A binder for this site on a GntR family transcriptional regulator from Neisseria faces a mixed chemical problem. The helical surface carries leucine and phenylalanine side chains among serines, glutamines and several carboxylates. Covering the hydrocarbon releases ordered water, but any polar group covered along with it loses its solvation and needs a new partner.

The target sequence is: MKEFPDLEKRLIMLEVAVQDLEDRSLADSFVLSWLLQRITRQEPTSIEQVRSFLQAQAKTFEPDSVQREHLESLLELVESAQELA

The starting binder, a nanobody of 126 residues, is: QVQLQESGGGLVAAGGSLRLSCAASGNTDNIFTMGWYRQAPGKERELVASIAGIRDTYYADSVKGRFTISRDNAKNTVYLAMASLKPEDTAVYYCAAADYFIPKGLRGRAEYYQYWGQGTQVTVSS

Predicted complex (target, then binder):
Amino acid sequence: MKEFPDLEKRLIMLEVAVQDLEDRSLADSFVLSWLLQRITRQEPTSIEQVRSFLQAQAKTFEPDSVQREHLESLLELVESAQELA
Amino acid sequence: QVQLQESGGGLVAAGGSLRLSCAASGNTDNIFTMGWYRQAPGKERELVASIAGIRDTYYADSVKGRFTISRDNAKNTVYLAMASLKPEDTAVYYCAAADYFIPKGLRGRAEYYQYWGQGTQVTVSS
């Protein structure tokens, strides 16, 4: 069957794709960390609004969903930026 | 442009305690995530504990309940309090840091840390 001979190649391609997505996620975190620390220092009311927005958005997804877990990780980023300000 | 300097390593008996410190100097205003890695002879470097901000802590399973990471941002210093030490904790311990948030799932990826200390030896005797 065509798919069995390709299985190893598909696994390698998936591993590369996961690594690429992880690297891109980190690059986004670089920019978000910088911006959120700047916002916290210059516009403290705005950073509280960002935090409240993320909390509300996370609650719209099912517990244990990937979307909720990711939004909660972004909330951790915002809160860490507030702590370092 | 950021230098990390570890201290507090040494020889300690099994069951004992030790506290490591890592002081950051240079352009430290943007340091977001800090952590401790260790490397035992013949093994790859592995994450021990990490902290983002002041409260976002993450621990390797092998050290949970025994080790505590903490951060004094005013002093640009991170600490690793190690208790109930075992011979398998013997390693060179490295401080690491980055100018951005590293999500908990990625903190074990050493290539994501920008700054590294020179390491301090911890030896746990039986």
């Amino acid at each position: 069957m065509k798919e069995f001979p390709d299985l190893e190649k598909r696994l390698i391609m998936l591993e590369v794709a996961v690594q690429d997505l992880e690297d891109r996620s980190l690059a986004d975190s670089f920019v978000l960390s910088w911006l959120l620390q700047r916002i916290t220092r210059q516009e403290p009311t705005s950073i509280e609004q960002v935090r409240s927005f993320l909390q509300a958005q996370a609650k719209t997804f099912e517990p244990d969903s990937v979307q909720r877990e990711h939004l909660e990780s972004l909330l951790e980023l915002v809160e860490s930026a507030q702590e370092l300000a | 442009q950021v230098q990390l300097q570890e201290s507090g390593g040494g020889l300690v008996a099994a069951g004992g305690s030790l506290r490591l410190s890592c002081a950051a100097s240079g352009n430290t205003d943007n340091i977001f995530t800090m952590g401790w890695y260790r490397q035992a002879p013949g093994k790859e470097r592995e994450l021990v504990a990490s902290i983002a901000g002041i409260r976002d802590t993450y621990y390797a399973d092998s050290v949970k309940g025994r080790f505590t990471i903490s951060r004094d941002n005013a002093k640009n210093t991170v600490y690793l309090a190690m208790a109930s030490l075992k011979p398998e904790d013997t390693a060179v311990y490295y401080c690491a840091a980055a100018d951005y948030f590293i999500p908990k799932g990625l903190r074990g990826r050493a290539e994501y840390y920008q700054y590294w200390g020179q390491g301090t030896q911890v030896t746990v005797s039986s």

Residues are numbered sequentially along each chain, not by an antibody scheme. All structures and binding outcomes here are computed, and none has been measured. Each mutant is made from, and compared with, the best design so far, called the reference.

## Mutant 1: Y100F

On this prediction, Y100F would make binding essentially no different. The binder's Tyr100, in CDR3, lies against Leu26 and Phe30 of the target, and phenylalanine keeps both contacts. The ring appears to do the work, with little help from the hydroxyl. The starting design remains the reference.

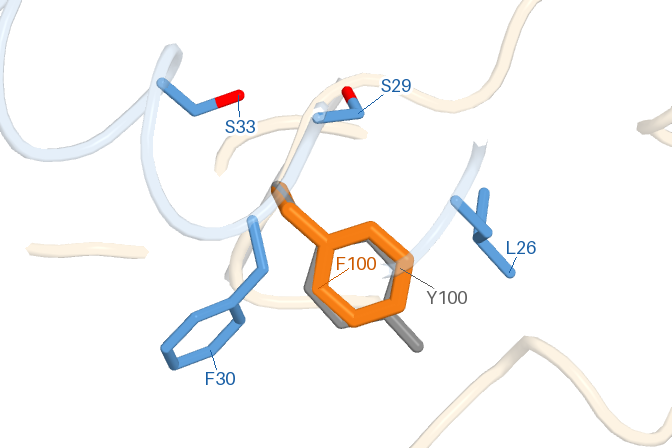
Y100F beside target Leu26, Ser29, Phe30 and Ser33, with the old side chain in gray, the new one in orange and target residues in blue. In every panel, a dashed line is a polar contact in that particular model; only those that persist from model to model count as bonds in the text.

## Mutant 2: F101W

F101W likely disfavors complex formation strongly. In the reference, Phe101 of CDR3 packs against target Glu76 and Leu77, while its backbone hydrogen-bonds to target Ser29 and Ser33. With tryptophan, the complex cannot be modelled with confidence, so no new contacts can be described. The larger indole may not fit where the backbone is held so close to the target. Phe101 stays.

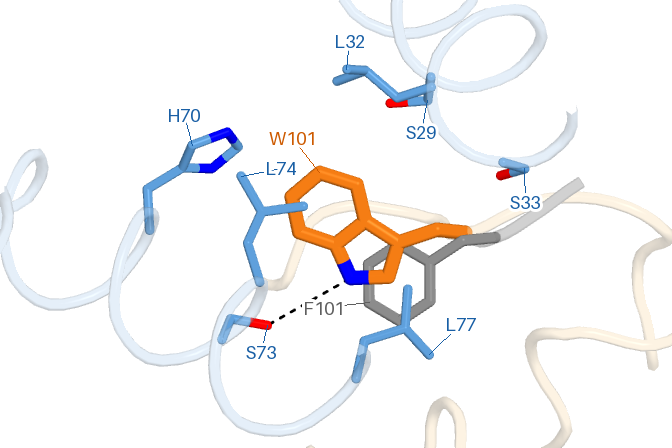
F101W among target residues including Ser29, Ser33, Ser73 and Leu77.

## Mutant 3: G53M

With G53M, binding is expected to fall far below that of the reference. Gly53, in CDR2, only grazes target Ser80, Glu83 and Leu84, and the methionine mutant yields no reliable bound arrangement. A glycine with so little contact can look like an opportunity, but its lack of a side chain may be what lets the loop approach the helix. The mutation is discarded.

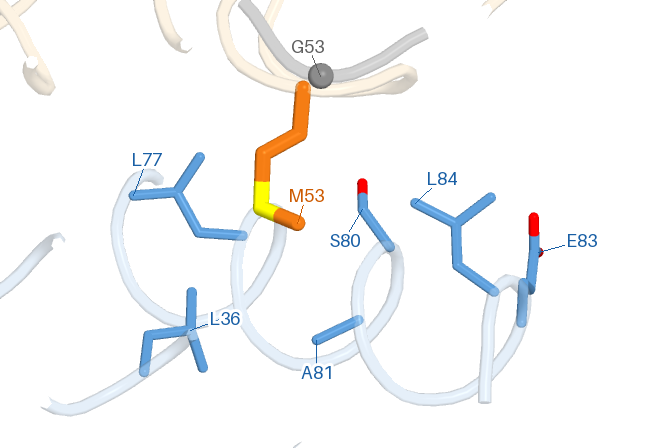
G53M with nearby target residues including Leu77, Ser80, Glu83 and Leu84.

## Mutant 4: D56N

D56N is predicted to make binding stronger. Asp56, in CDR2, places its negative charge close to that of target Glu76. Asparagine has nearly the same shape but is neutral, and its amide hydrogen-bonds to that glutamate. Exchanging a repulsion for a favorable pairing plausibly explains the gain, although the binder's Tyr112 also acquires a hydrogen bond to target Gln19. This mutant becomes the reference.

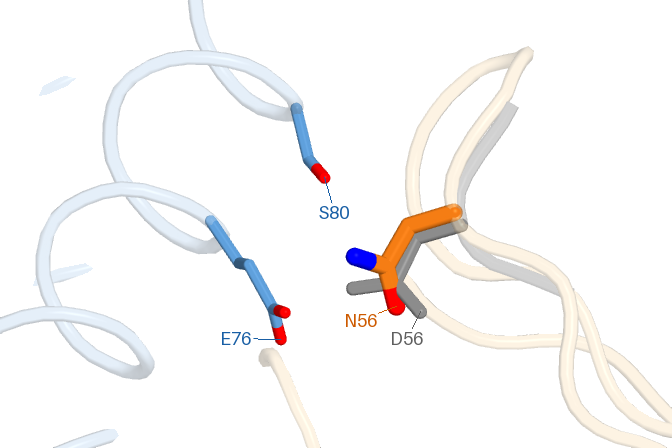
D56N next to target Glu76 and Ser80.

## Mutant 5: E111R

E111R likely favors complex formation. Glu111, in CDR3, makes only glancing contact with target Gln19, whereas arginine packs against it and forms a salt bridge with target Asp23. A positive charge seems better suited to this acidic stretch. Nearby, the binder's Pro103 settles on target Leu26, and its Tyr112 gains packing with Glu22 while giving up the hydrogen bond to Gln19. The reference now carries D56N/E111R.

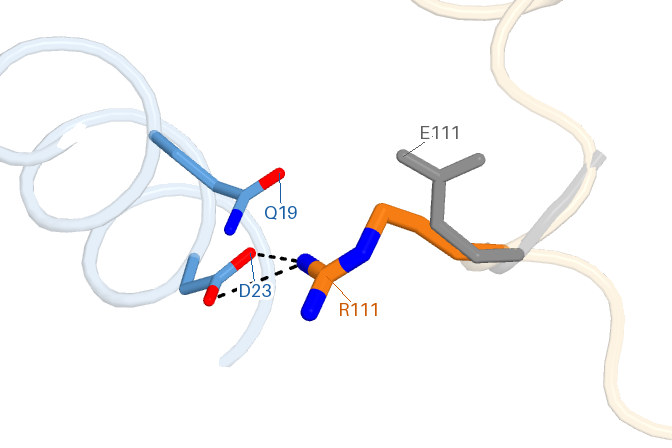
E111R beside target Gln19 and Asp23.

## Mutant 6: F32L

Once F32L is introduced, binding is expected to decrease sharply relative to the reference. The binder's Phe32, in CDR1, nestles among target Ser33, Gln37, Leu77, Ser80, Ala81 and Leu84. Leucine retains only Ser80. Other binder residues pick up contacts with target Gln37 and Leu84, but in CDR3, Ile102 and Pro103 leave target Leu26, and Lys104 loses its salt bridge to target Glu76. Changes this distant suggest that the ring positions the whole binder. Phe32 is kept.

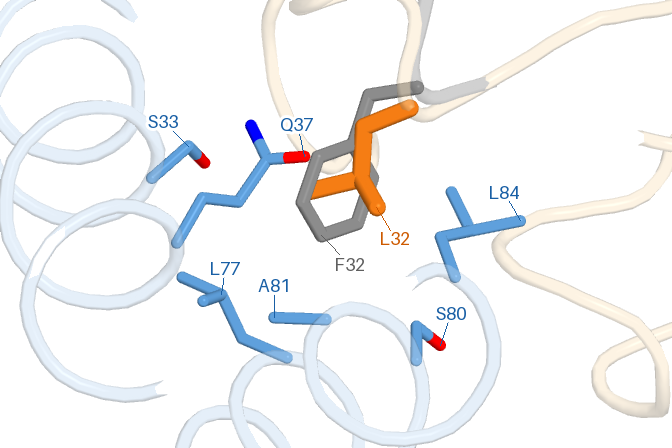
F32L amid target Ser33, Gln37, Leu77, Ser80, Ala81 and Leu84.

## Mutant 7: F32I

On this prediction, F32I would make binding much weaker. Isoleucine holds on to target Ser80, Ala81 and Leu84 but misses Ser33, Gln37 and Leu77. The binder's CDR1 backbone forms new hydrogen bonds to target Gln37 and Arg41, yet the same CDR3 contacts disappear as with leucine. Hydrophobicity alone seems insufficient without the length and flat face of a ring. The reference is unchanged.

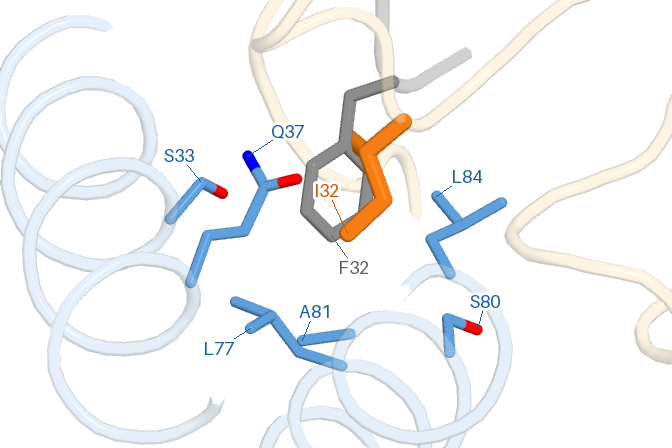
F32I amid target Ser33, Gln37, Leu77, Ser80, Ala81 and Leu84.

## Mutant 8: I102L

I102L likely disfavors complex formation. Either isomer packs on target Leu26 from this CDR3 position, so the differences lie with the neighbors. The binder's Pro103 loses Leu26, and its Tyr112 loses packing with target Asp23 while gaining a hydrogen bond to Glu22. Isoleucine branches next to the backbone, which may help hold the loop in shape. Ile102 is retained.

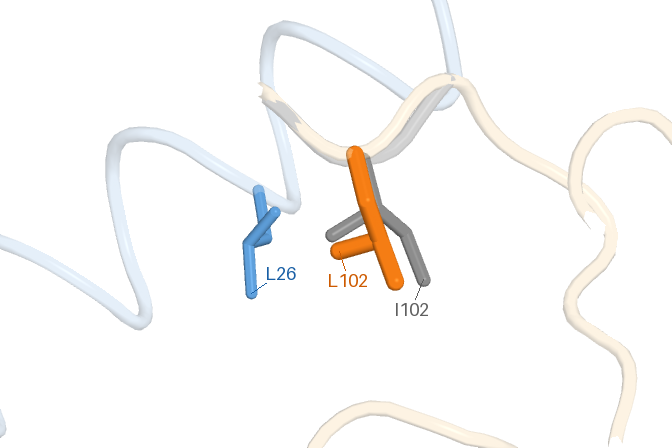
I102L against target Leu26.

## Mutant 9: G53D

For G53D, binding is expected to drop far below the reference. Unlike glycine, aspartate hydrogen-bonds to target Ser80 and packs against both Ser80 and Glu83. However, the binder's Ile54 and Arg55 lose their backbone hydrogen bonds to Glu83, and Ile54 no longer packs on it. Taken with the methionine mutant, this suggests there is little room for a side chain, and a carboxylate beside Glu83 probably adds repulsion. Gly53 stays.

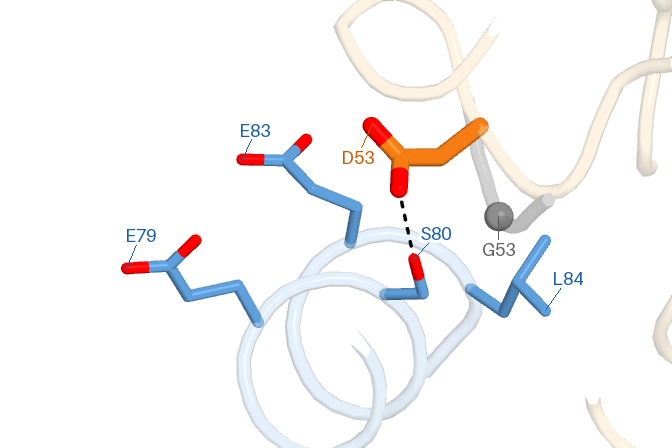
G53D near target Glu79, Ser80, Glu83 and Leu84.

## Mutant 10: L106V

L106V is predicted to make binding weaker. In the reference, Leu106 of CDR3 rests on target Glu22 and Leu26, while the shorter valine makes no lasting contact. Ile102 and Pro103 also come away from Leu26, and the salt bridge from Lys104 to target Glu76 is lost. New polar contacts from Arg111 and Tyr112 to target Glu22 apparently do not compensate. Leucine's reach seems to support the cluster around Leu26, and it is kept.

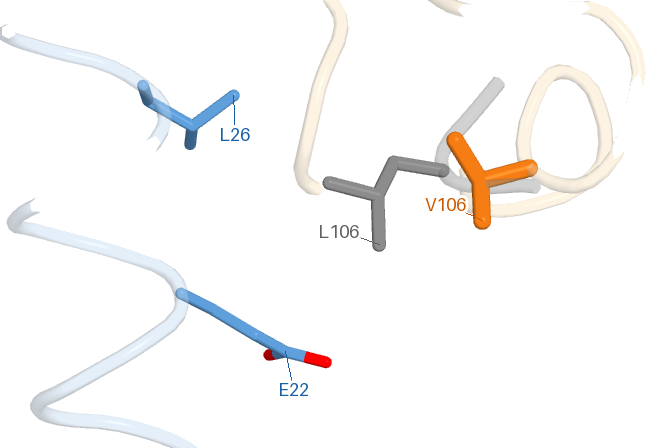
L106V beside target Glu22 and Leu26.

## Mutant 11: F32Y

F32Y likely disfavors complex formation, though less severely than the aliphatic replacements. Tyrosine preserves all the packing of the binder's Phe32 and adds hydrogen bonds to the backbone of target Leu77 and Ala81. The contacts therefore do not explain the loss. One possibility is that burying a hydroxyl in this snug site costs more than those bonds return. The reference keeps phenylalanine.

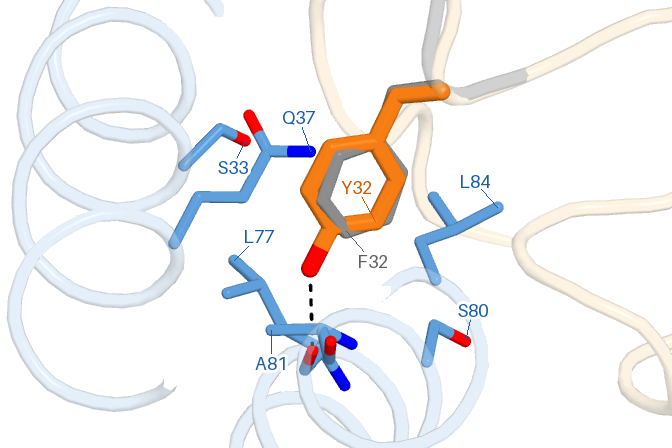
F32Y amid target Ser33, Gln37, Leu77, Ser80, Ala81 and Leu84.

## Mutant 12: F32S

With F32S, binding is expected to decrease greatly relative to the reference. Serine merely brushes target Ser33, Ser80 and Leu84. Despite scattered new contacts elsewhere, the binder's Phe101 loses its backbone hydrogen bond to target Ser33, and Ile102 and Pro103 again leave target Leu26. Every non-aromatic replacement tested here disturbs CDR3, which supports an anchoring role for the ring. The mutation is not carried forward.

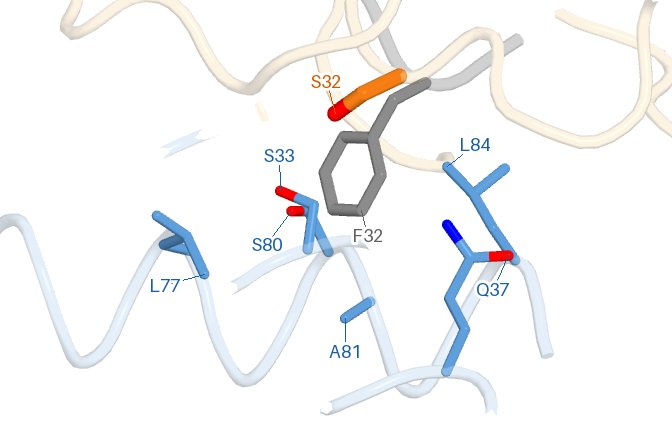
F32S amid target Ser33, Gln37, Leu77, Ser80, Ala81 and Leu84.

## Mutant 13: D29E

On this prediction, D29E would leave binding about the same. The binder's Asp29, in CDR1, has only marginal contact with target Arg41, and glutamate finds no consistent partner. Lengthening the acid does not produce a salt bridge, and the position appears peripheral. Asp29 remains.

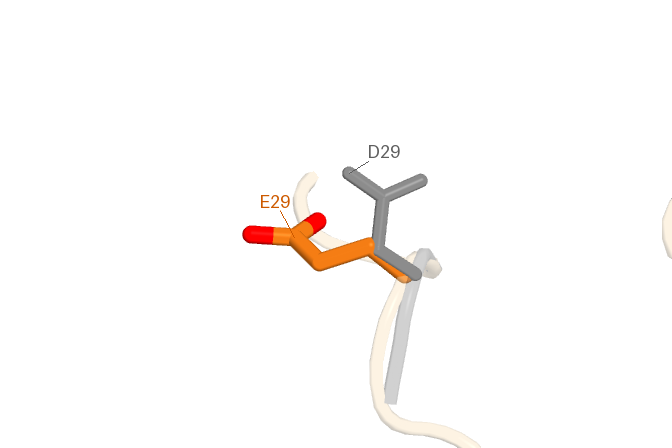
D29E, with no target residue close enough to be drawn.

## Mutant 14: N56R

N56R likely disfavors complex formation. Arginine gives up the hydrogen bond from Asn56 to target Glu76, packing instead on Glu76 and Glu79 and forming salt bridges with Glu79 and Glu83. The binder's Ile54 also gains contact with target Leu84. These apparent gains leave the outcome unexplained, although ordering and desolvating a long charged side chain may be costly. Neutral asparagine fares better than both aspartate and arginine, and it stays.

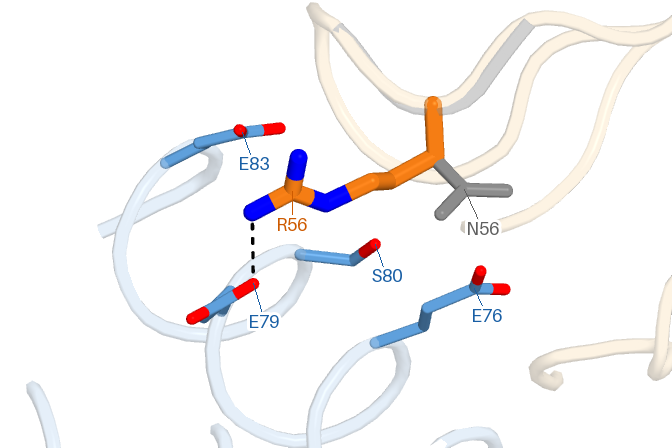
N56R near target Glu76, Glu79, Ser80 and Glu83.

## Mutant 15: P103I

Once P103I is introduced, binding is expected to decrease relative to the reference. Pro103, in CDR3, packs on target Leu26, whereas isoleucine only skims target Ser73. The binder's Ile102 loses Leu26 as well, and its Tyr112 no longer packs on target Asp23. Proline restricts the backbone, and so probably helps present its neighbors to the target. It is retained.

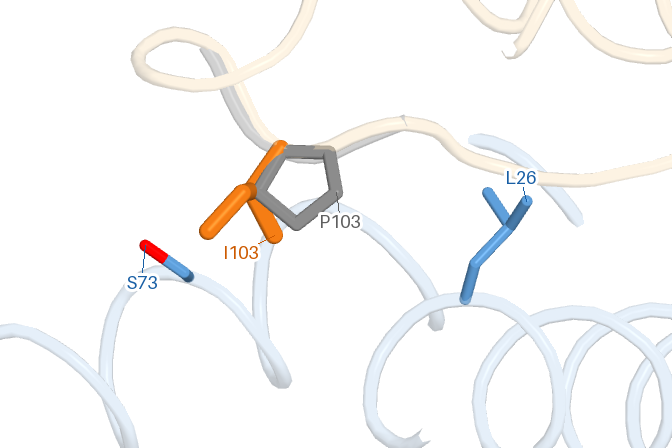
P103I with target Leu26 and Ser73.

## Mutant 16: I54V

I54V is predicted to make little difference to binding. Like Ile54, valine at this CDR2 position packs on target Glu83 and hydrogen-bonds to it through the backbone. The interaction seems to need the main chain and a branched side chain base, but not isoleucine's extra carbon. The reference is unchanged.

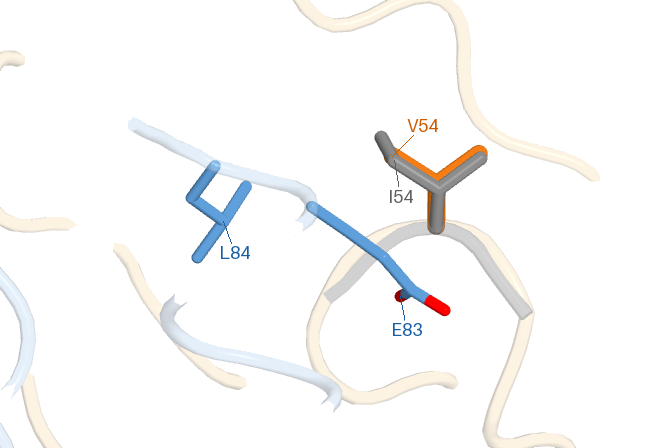
I54V beside target Glu83 and Leu84.

## Mutant 17: R109N

R109N likely leaves complex formation largely unaffected. Arg109, in CDR3, forms a salt bridge with target Glu22, while asparagine only lightly contacts target Gln19 and Glu22. The binder's Tyr112 regains its hydrogen bond to Gln19. That bond may offset the loss, or the salt bridge may contribute little to begin with. Arg109 is kept.

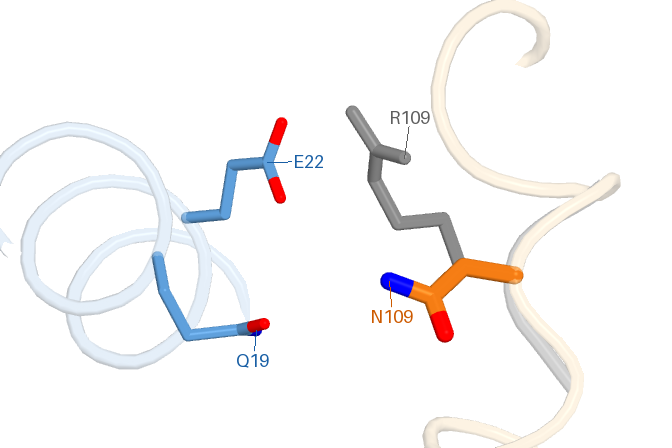
R109N near target Gln19 and Glu22.

## The final design

The best design overall is D56N/E111R. It is predicted to bind far more strongly than the starting nanobody, and its interface is modelled with confidence.

Its sequence is: QVQLQESGGGLVAAGGSLRLSCAASGNTDNIFTMGWYRQAPGKERELVASIAGIRNTYYADSVKGRFTISRDNAKNTVYLAMASLKPEDTAVYYCAAADYFIPKGLRGRARYYQYWGQGTQVTVSS

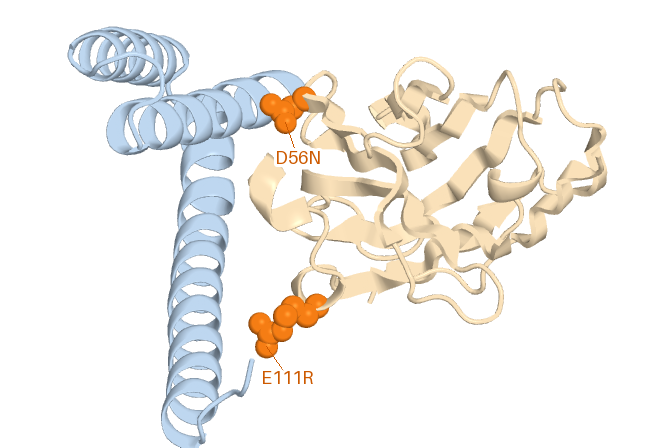
The final complex, with the target in pale blue, the binder in pale orange and the side chains changed by D56N/E111R as orange spheres.

## What the target asks of a binder

The predictions favor phenylalanine at binder positions 32 and 101, where the rings meet target Leu77 and its surroundings. At 32, smaller side chains are very costly and even an added hydroxyl is unfavorable, while at 101 tryptophan should be avoided. Glycine is preferred at 53, probably because it lets the backbone of residues 54 and 55 reach target Glu83.

Around target Leu26, the models favor the particular shapes of the binder's Ile102, Pro103 and Leu106 over the other hydrophobic residues tried. Position 100 accepts either tyrosine or phenylalanine, and the conservative changes at 29 and 54 are tolerated.

Along the acidic surface, the predictions favor replacing binder carboxylates that lie near those of the target, with a neutral amide at 56 facing Glu76 and an arginine at 111 reaching Asp23. Positive charge is not useful everywhere, since arginine is unfavorable at 56 and appears dispensable at 109. New polar contacts seem worthwhile only where they suit the local geometry and leave the aromatic anchors and loop packing in place.